# Designing a minibinder for a bacterial ASCH domain protein

A helical tryptophan, with its broad indole ring, is the landmark of this site on a bacterial ASCH domain-containing protein. Around it lie other aromatic side chains, several acids and loops bearing lysine and arginine. All structures and binding effects here are inferred by computation, and none has been observed experimentally.

Target sequence: MFMYALSLDQPFAHMIVHLKMNVESRTWSTERRGTIAIHATAKKSKHEFDWVLENFGIQLNPNEVDRGAIVGFADLVDVITEKQVTKKTAKWFIGPVGYILENIVALKEPVPTKGNRKFWRLKGDELERSLSQLSVQQRKLIRPFEIPG

Starting minibinder, 92 residues: SLKEFLASIENDEDLMEQVKEIMKEAIKKAKKNGLSNEEAQDMGYIAGASVLNQKVIEDNGDDEGLSKSQMGEVMKFLKKLEKENGIEKFLQ

Modelled complex:
């Protein structure tokens, strides 16, 4: 058994799972929809924190975010470009492709895990430790991450 | 580097013409979608940066292209060019 995961540099993973940043921007699209694990990379970088402060007005402490770990789950429910941005999505949309996220869940205890590029397979002990932190109701909402139909 | 890339494209007339046209179209679409003038202008910068991101992908063969922060720097570059070159044309 496996689930797909997506890796993000901090502070973006933190912003998804704790600040409810519900638009994840990438330069590549996907037809897949469903539940993904959110992974924070191990990369230590101050640049992204300064950029987020400048562009979102959000000051985050680089020493108070989780790194190299699964930090949560979310449902990828739609993929948009700037042509589809509305008042509802404009706040978080960086582009050029925006993944619309719903049902975002933060793990209470992030699970140390090495990340990979694009959508990658989370499996084994790390997957089990991540899923064990979800309530019964949250687990019922999990959807396969696949092309609909 | 990103700085070297931006310096090289500033002098590419055909690419910059494409960028300006795409920005203008995106601004118009965003206003039609009910976004404010400021929000619409941001969609213009994003669309222009998307053209430049595609150029990066083509030049480097990397299907991930620019990072989020690099996209932000490209948008700042376009905003600077607007100021320096009489940018009202993008909003008309």
């Amino acid at each position: 058994m496996f689930m797909y995961a997506l890796s993000l540099d901090q502070p973006f993973a933190h912003m998804i799972v704790h600040l409810k940043m519900n638009v994840e921007s990438r330069t590549w699209s996907t037809e897949r929809r469903g539940t993904i694990a959110i992974h924070a990379t191990a990369k230590k970088s101050k640049h992204e924190f300064d950029w987020v402060l400048e562009n979102f007005g959000i000051q985050l402490n680089p020493n108070e975010v989780d790194r190299g770990a699964i930090v949560g789950f979310a449902d990828l429910v739609d993929v948009i470009t700037e042509k589809q941005v509305t008042k509802k999505t404009a706040k978080w949309f960086i582009g050029p492709v925006g993944y619309i996220l719903e049902n975002i869940v933060a793990l209470k205890e992030p699970v140390p895990t090495k990340g990979n590029r694009k959508f990658w397979r989370l499996k084994g002990d790390e997957l089990e430790r991540s899923l064990s932190q979800l309530s019964v109701q949250q687990r019922k909402l999990i959807r396969p991450f696949e092309i609909p139909g | 580097s990103l700085k070297e890339f931006l310096a090289s494209i500033e002098n590419d007339e055909d690419l910059m013409e494409q960028v300006k046209e795409i920005m203008k179209e995106a601004i118009k679409k965003a206003k039609k979608n009910g976004l404010s003038n400021e929000e619409a202008q941001d969609m213009g910068y994003i669309a222009g940066a998307s053209v430049l991101n595609q150029k990066v992908i083509e030049d480097n063969g990397d299907d991930e292209g620019l990072s989020k922060s690099q996209m932000g720097e490209v948008m700042k570059f376009l905003k600077k060019l607007e100021k320096e070159n009489g940018i009202e044309k993008f909003l008309q």

In the starting model, the binder meets the target mainly through helices 3 and 4 and their adjoining loops. Each round makes one or more swaps in the current lead, the best binder so far, and is compared with it.

## Round 1: N53D/M71K/F77Y

Our model estimates that N53D/M71K/F77Y greatly boosts binding. In binder helix 4, M71 rests against target P96, whereas K71 hydrogen-bonds to the target backbone at I94 and G95, where carbonyls would suit its amine. In helix 3, D53 loosens the contact N53 has with target T27, though binder I57 and D63 now engage that residue. Position 77 makes no lasting contact in either form. K71 is a plausible contributor, but the swaps are not tested separately, and all three enter the current lead.

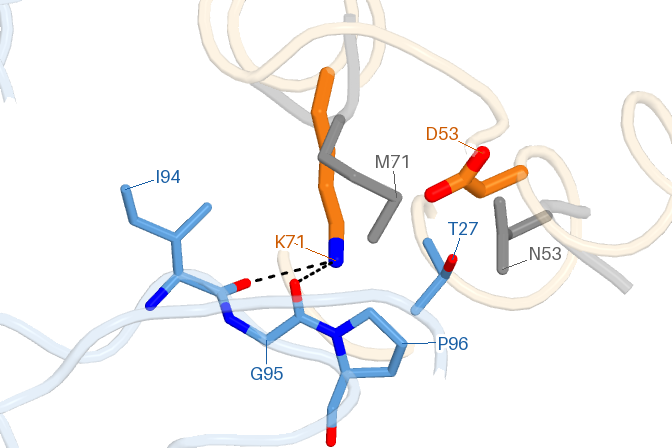
Binder swaps M71K and N53D near target T27, I94, G95 and P96, with old side chains gray, new ones orange and target residues blue. Dashes in these pictures mark polar contacts in a single prediction; the text goes by what most predictions agree on, which may be fewer bonds.

## Round 2: G61D

Applied to the current lead, G61D is predicted to disfavor binding. Neither residue has a stable target contact at this loop position, so the interface offers no explanation. The loop may need glycine's backbone freedom, and G61 stays.

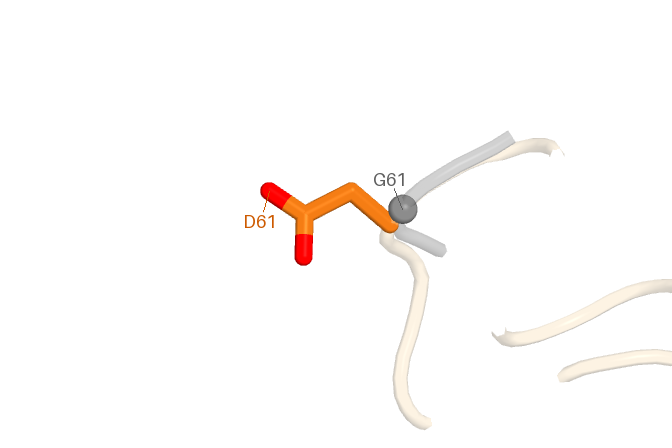
Binder swap G61D, with no target residue near enough to draw.

## Round 3: K68F

For K68F, the predicted call is sharply reduced binding. K68, in binder helix 4, lies against target F12 and I94 and forms a salt bridge with target E24. Phenylalanine offers hydrophobic surface but cannot pair with an acid, and the variant has no reliable placement on the target. The charge probably matters, so lysine stays.

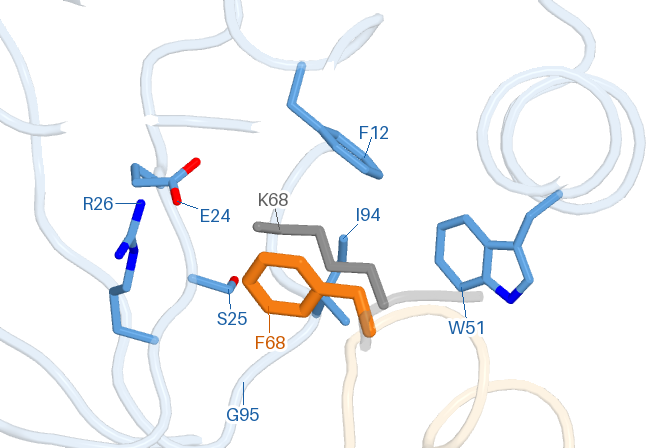
Binder swap K68F among target F12, E24, S25, R26, W51 and I94.

## Round 4: S36E

Swapped into the current lead, S36E leaves predicted binding about the same. Serine and glutamate both just graze target K87 from this binder loop. The added acid forms no salt bridge, perhaps because binder E39 already partners that lysine. The swap is not kept.

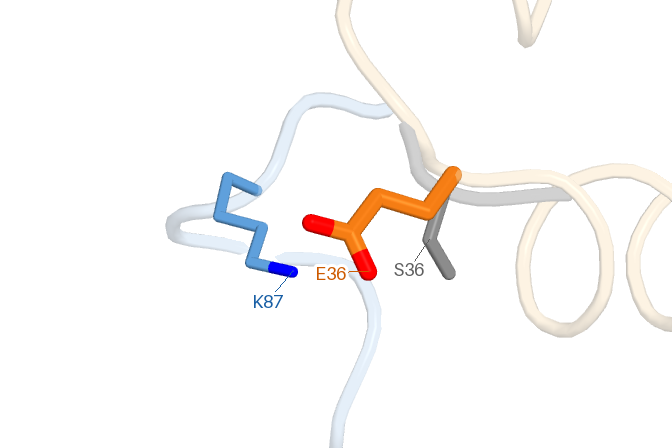
Binder swap S36E beside target K87.

## Round 5: E64S

The model estimates that E64S diminishes binding. E64, in the loop before binder helix 4, leans on target R117 and forms a salt bridge with it. Short, neutral serine only brushes R117 and target T27. The lost charge pair is the likely cost, and E64 remains.

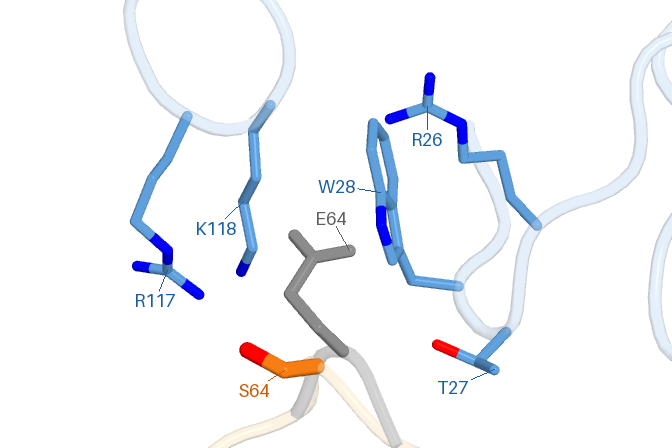
Binder swap E64S near target T27, W28, R117 and K118.

## Round 6: S67N

In the current lead, S67N is expected to disfavor binding. Both side chains make only glancing contact with target E48, which leaves the drop unexplained. Serine often caps the start of a helix, and it may fit best here, just ahead of helix 4. It is retained.

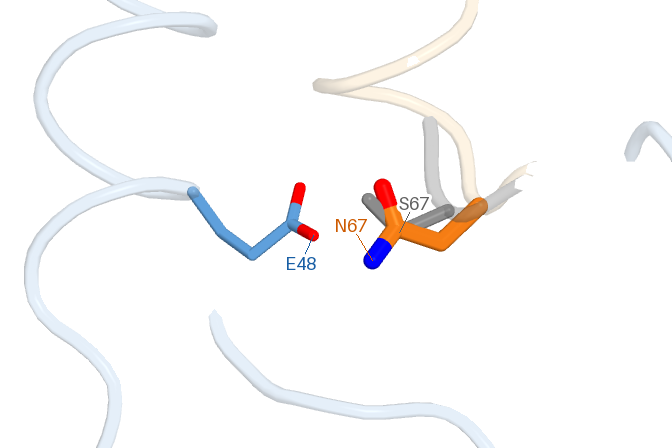
Binder swap S67N beside target E48.

## Round 7: G72E

The prediction for G72E is much weaker binding. G72, in binder helix 4, just touches target W51, and with glutamate the model cannot settle on a pose. Having no side chain may be what lets the helix approach the indole ring. Glycine stays.

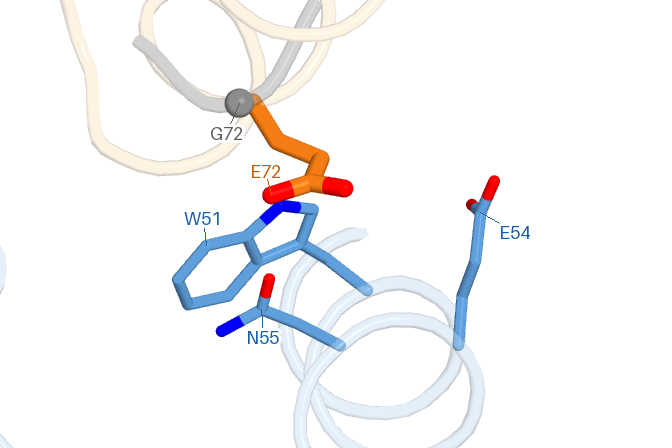
Binder swap G72E, overlaid on the earlier pose, near target W51, E54 and N55.

## Round 8: I46L/A47F/K68D

Introduced together, I46L/A47F/K68D severely impairs predicted binding. In the lead's helix 3, I46 sits against target F93 and A47 skims target E82. The swaps reshape the first, enlarge the second and put a negative charge where binder K68 pairs with target E24. No dependable pose results. Repulsion would fit round 3, but the blame cannot be divided, and all three are dropped.

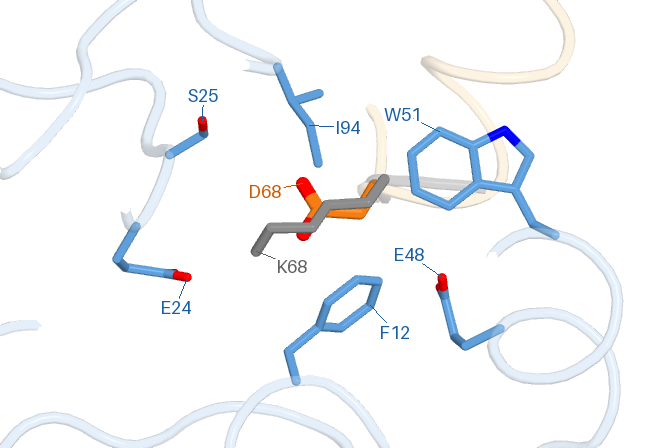
Binder swap K68D, overlaid on the earlier pose, among target F12, E24, S25, W51 and I94.

## Round 9: E39M/A47M/D63A

By the model's estimate, E39M/A47M/D63A greatly diminishes binding. Binder E39, in helix 3, forms a salt bridge with target K87, and binder loop residue D63 pairs with target R117 and K118. Both acids go, while position 47 gains bulk beside target E82, and the pose becomes uncertain. Lost charge pairing is a plausible but unisolated cause. The lead is unchanged.

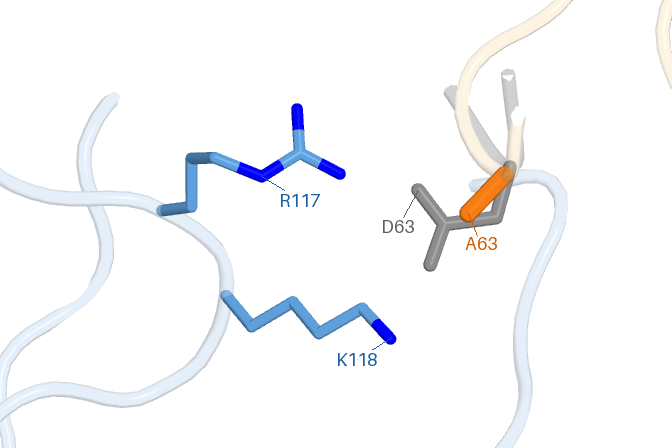
Binder swap D63A, overlaid on the earlier pose, near target R117 and K118.

## Round 10: S69A

Applied to the current lead, S69A strongly disfavors binding in the model. S69, early in binder helix 4, hydrogen-bonds to target E48 through both side chain and backbone, and rests on target W51. Alanine touches both residues but makes neither bond. Serine's hydroxyl appears to anchor the helix to the acid, and it stays.

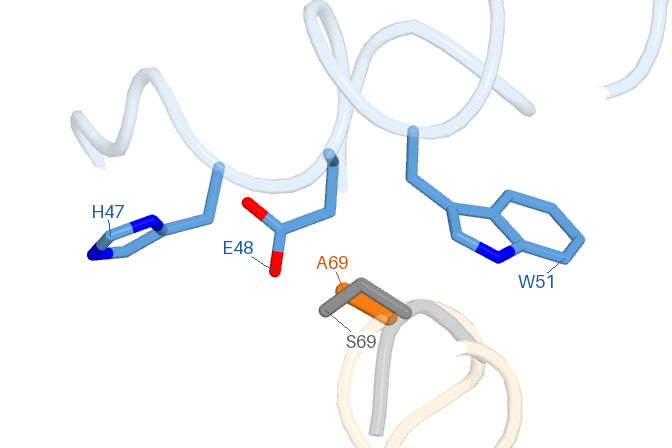
Binder swap S69A near target H47, E48 and W51.

## Round 11: D62L/K68A/K71D

D62L/K68A/K71D draws a predicted call of far weaker binding. Binder D62 only grazes target R117, but K68 holds target E24 and K71 bonds to the target backbone at I94 and G95. Alanine cannot make the salt bridge, and an aspartate side chain cannot donate hydrogen bonds to carbonyls. The model finds no convincing pose, so individual effects are unknown. None of the swaps is kept.

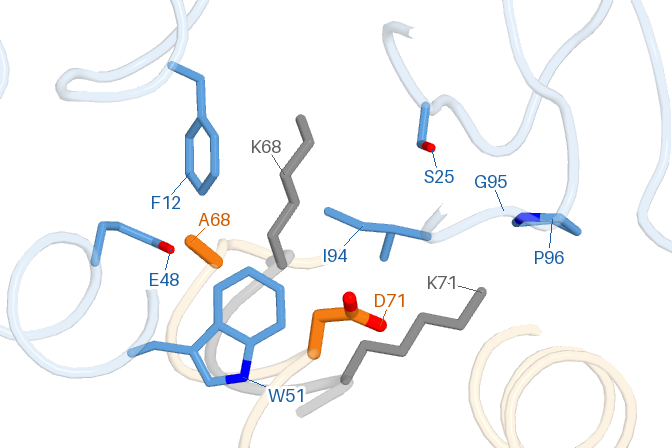
Binder swaps K68A and K71D, overlaid on the earlier pose, near target F12, S25, W51, I94, G95 and P96.

## Round 12: E64D

Swapped in, E64D makes little difference to predicted binding. The shorter acid keeps the salt bridge with target R117 and adds a hydrogen bond to target W28, while binder D63 gives up its own pairing with R117. Taken with round 5, this suggests that charge matters more than length here. The lead keeps E64.

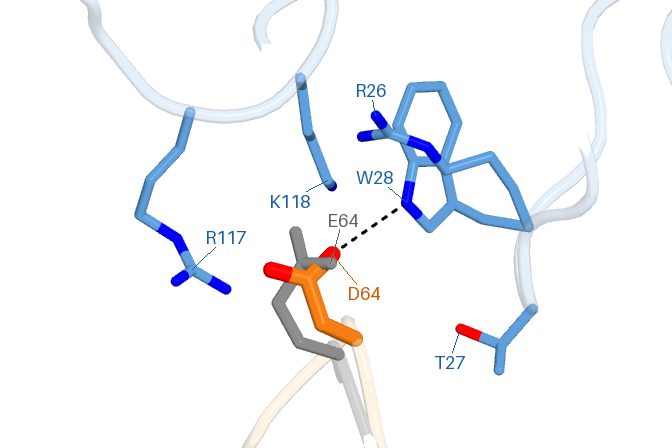
Binder swap E64D near target T27, W28, R117 and K118.

## Round 13: S67H

Our model estimates that S67H weakens binding. Serine brushes target E48, and histidine adds only a faint touch on target K43. Elsewhere, binder D53 settles against target T27 and binder M43 leaves target E82. These shifts give no clear cause, but as in round 6, a larger residue seems to fit this loop less well. S67 stays.

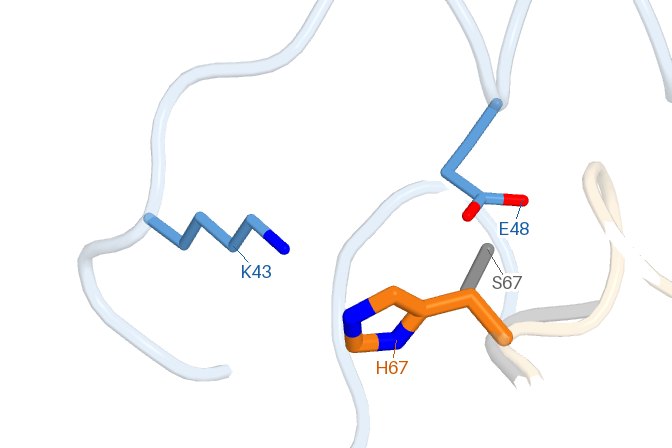
Binder swap S67H near target K43 and E48.

## Round 14: V51A

Applied to the current lead, V51A is predicted to favor binding. This position in binder helix 3 has no persistent target contact before or after, so any benefit is probably indirect. Alanine forms helices more readily than branched valine and may ease the binder's own packing. A51 joins the lead.

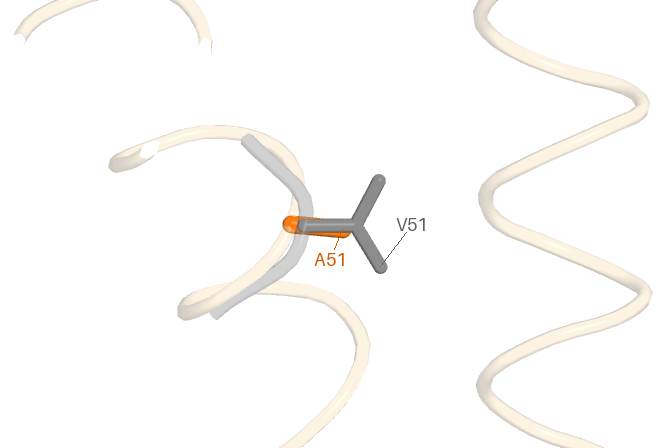
Binder swap V51A, with no target residue within drawing range.

## Round 15: Q54K

The computed call on Q54K is enhanced binding. Neither side chain holds a target contact from this part of binder helix 3. Elsewhere, binder E64 gains packing against target R117 and binder S69 against target H47, while binder K71 loses some against target I94. Lysine may subtly adjust how the binder sits, though the mechanism is unclear. K54 is carried forward.

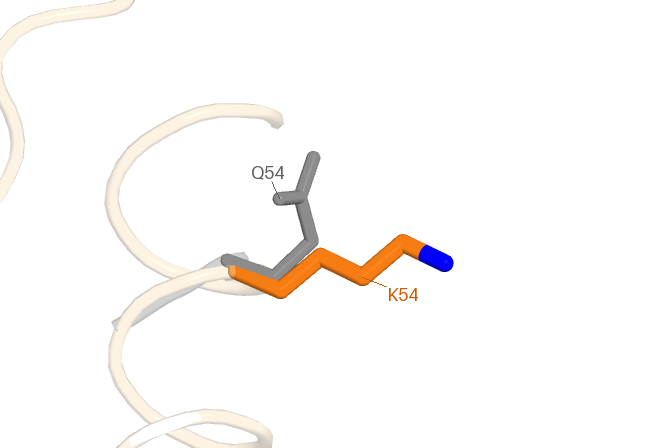
Binder swap Q54K, with no target residue close enough to show.

## Round 16: A47H/D53T/G72L

Swapped into the current lead, A47H/D53T/G72L badly impairs predicted binding. Each position goes from a light touch to a firmer one: binder H47 hydrogen-bonds to the backbone of target E82, T53 meets target P96, and L72 lies on target W51 and I94. However, the binder shifts. Its helix 2 residues K29 and N33 lose target K83, and N33 also loses target V85. Added bulk may lever it out of place, though no single swap can be blamed. All are discarded.

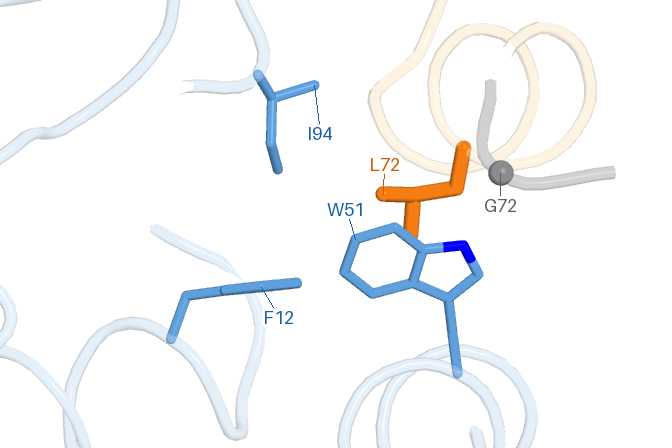
Binder swap G72L near target F12, W51 and I94.

## Round 17: S36Y/I46L/E64W

The model estimates a large loss of binding for S36Y/I46L/E64W. Tyrosine enlarges a position that skims target K87, leucine reshapes the side chain resting on target E82 and F93, and tryptophan removes the acid paired with target R117. The variant cannot be placed with confidence. Round 5 suggests that losing the acid contributes, but the other swaps may too. None is adopted.

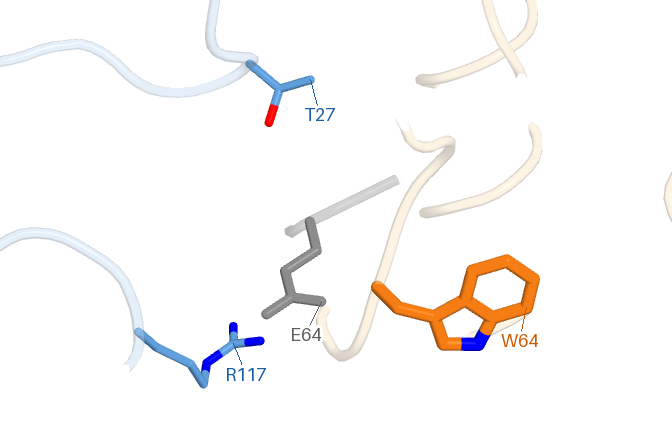
Binder swap E64W, overlaid on the earlier pose, near target T27 and R117.

## Round 18: G48A

In the current lead, G48A is predicted to disfavor binding strongly. Neither residue makes steady target contact from this spot in binder helix 3, yet binder D62 loses a salt bridge with target R117. The direct cause is not evident, although even a methyl group could disturb tight packing within the binder. G48 stays.

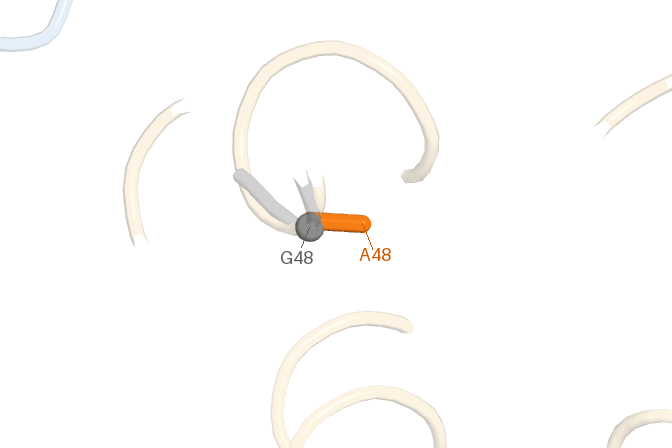
Binder swap G48A, with no target residue near enough to draw.

## What this target wants from a binder

The best design is the round 15 lead, which carries V51A/N53D/Q54K/M71K/F77Y. It has a confidently modelled interface and is predicted to bind far better than the start.

Final sequence: SLKEFLASIENDEDLMEQVKEIMKEAIKKAKKNGLSNEEAQDMGYIAGASALDKKVIEDNGDDEGLSKSQKGEVMKYLKKLEKENGIEKFLQ

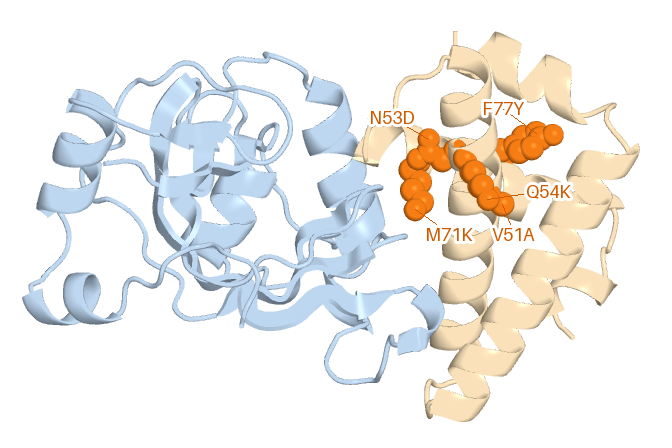
The final complex, with the target pale blue, the binder pale orange and side chains that differ from the start as orange spheres.

In binder helix 4, the predictions favor lysine at 68 to reach target E24 past F12 and I94, serine at 69 to bond with target E48, and glycine at 72 beside target W51. Lysine at 71 suits the target backbone at I94 and G95, although it is never tested alone.

The binder loop at 62 to 64 presents acids to target R117 and K118, with either glutamate or aspartate serving at 64. Further along the interface, binder E39 pairs with target K87, hydrophobic M43 and I46 cover target F93, and N33 bonds to the target backbone at K83 and V85. These contacts persist in the final model, but their individual worth is untested.

Away from direct contact, the predictions favor binder A51 and K54 and retaining G48 and G61. They argue against removing the paired charges or the S69 hydroxyl, and against enlarging binder positions 67 or 72. Extra local contacts are not expected to help if the rest of the interface shifts to make room for them.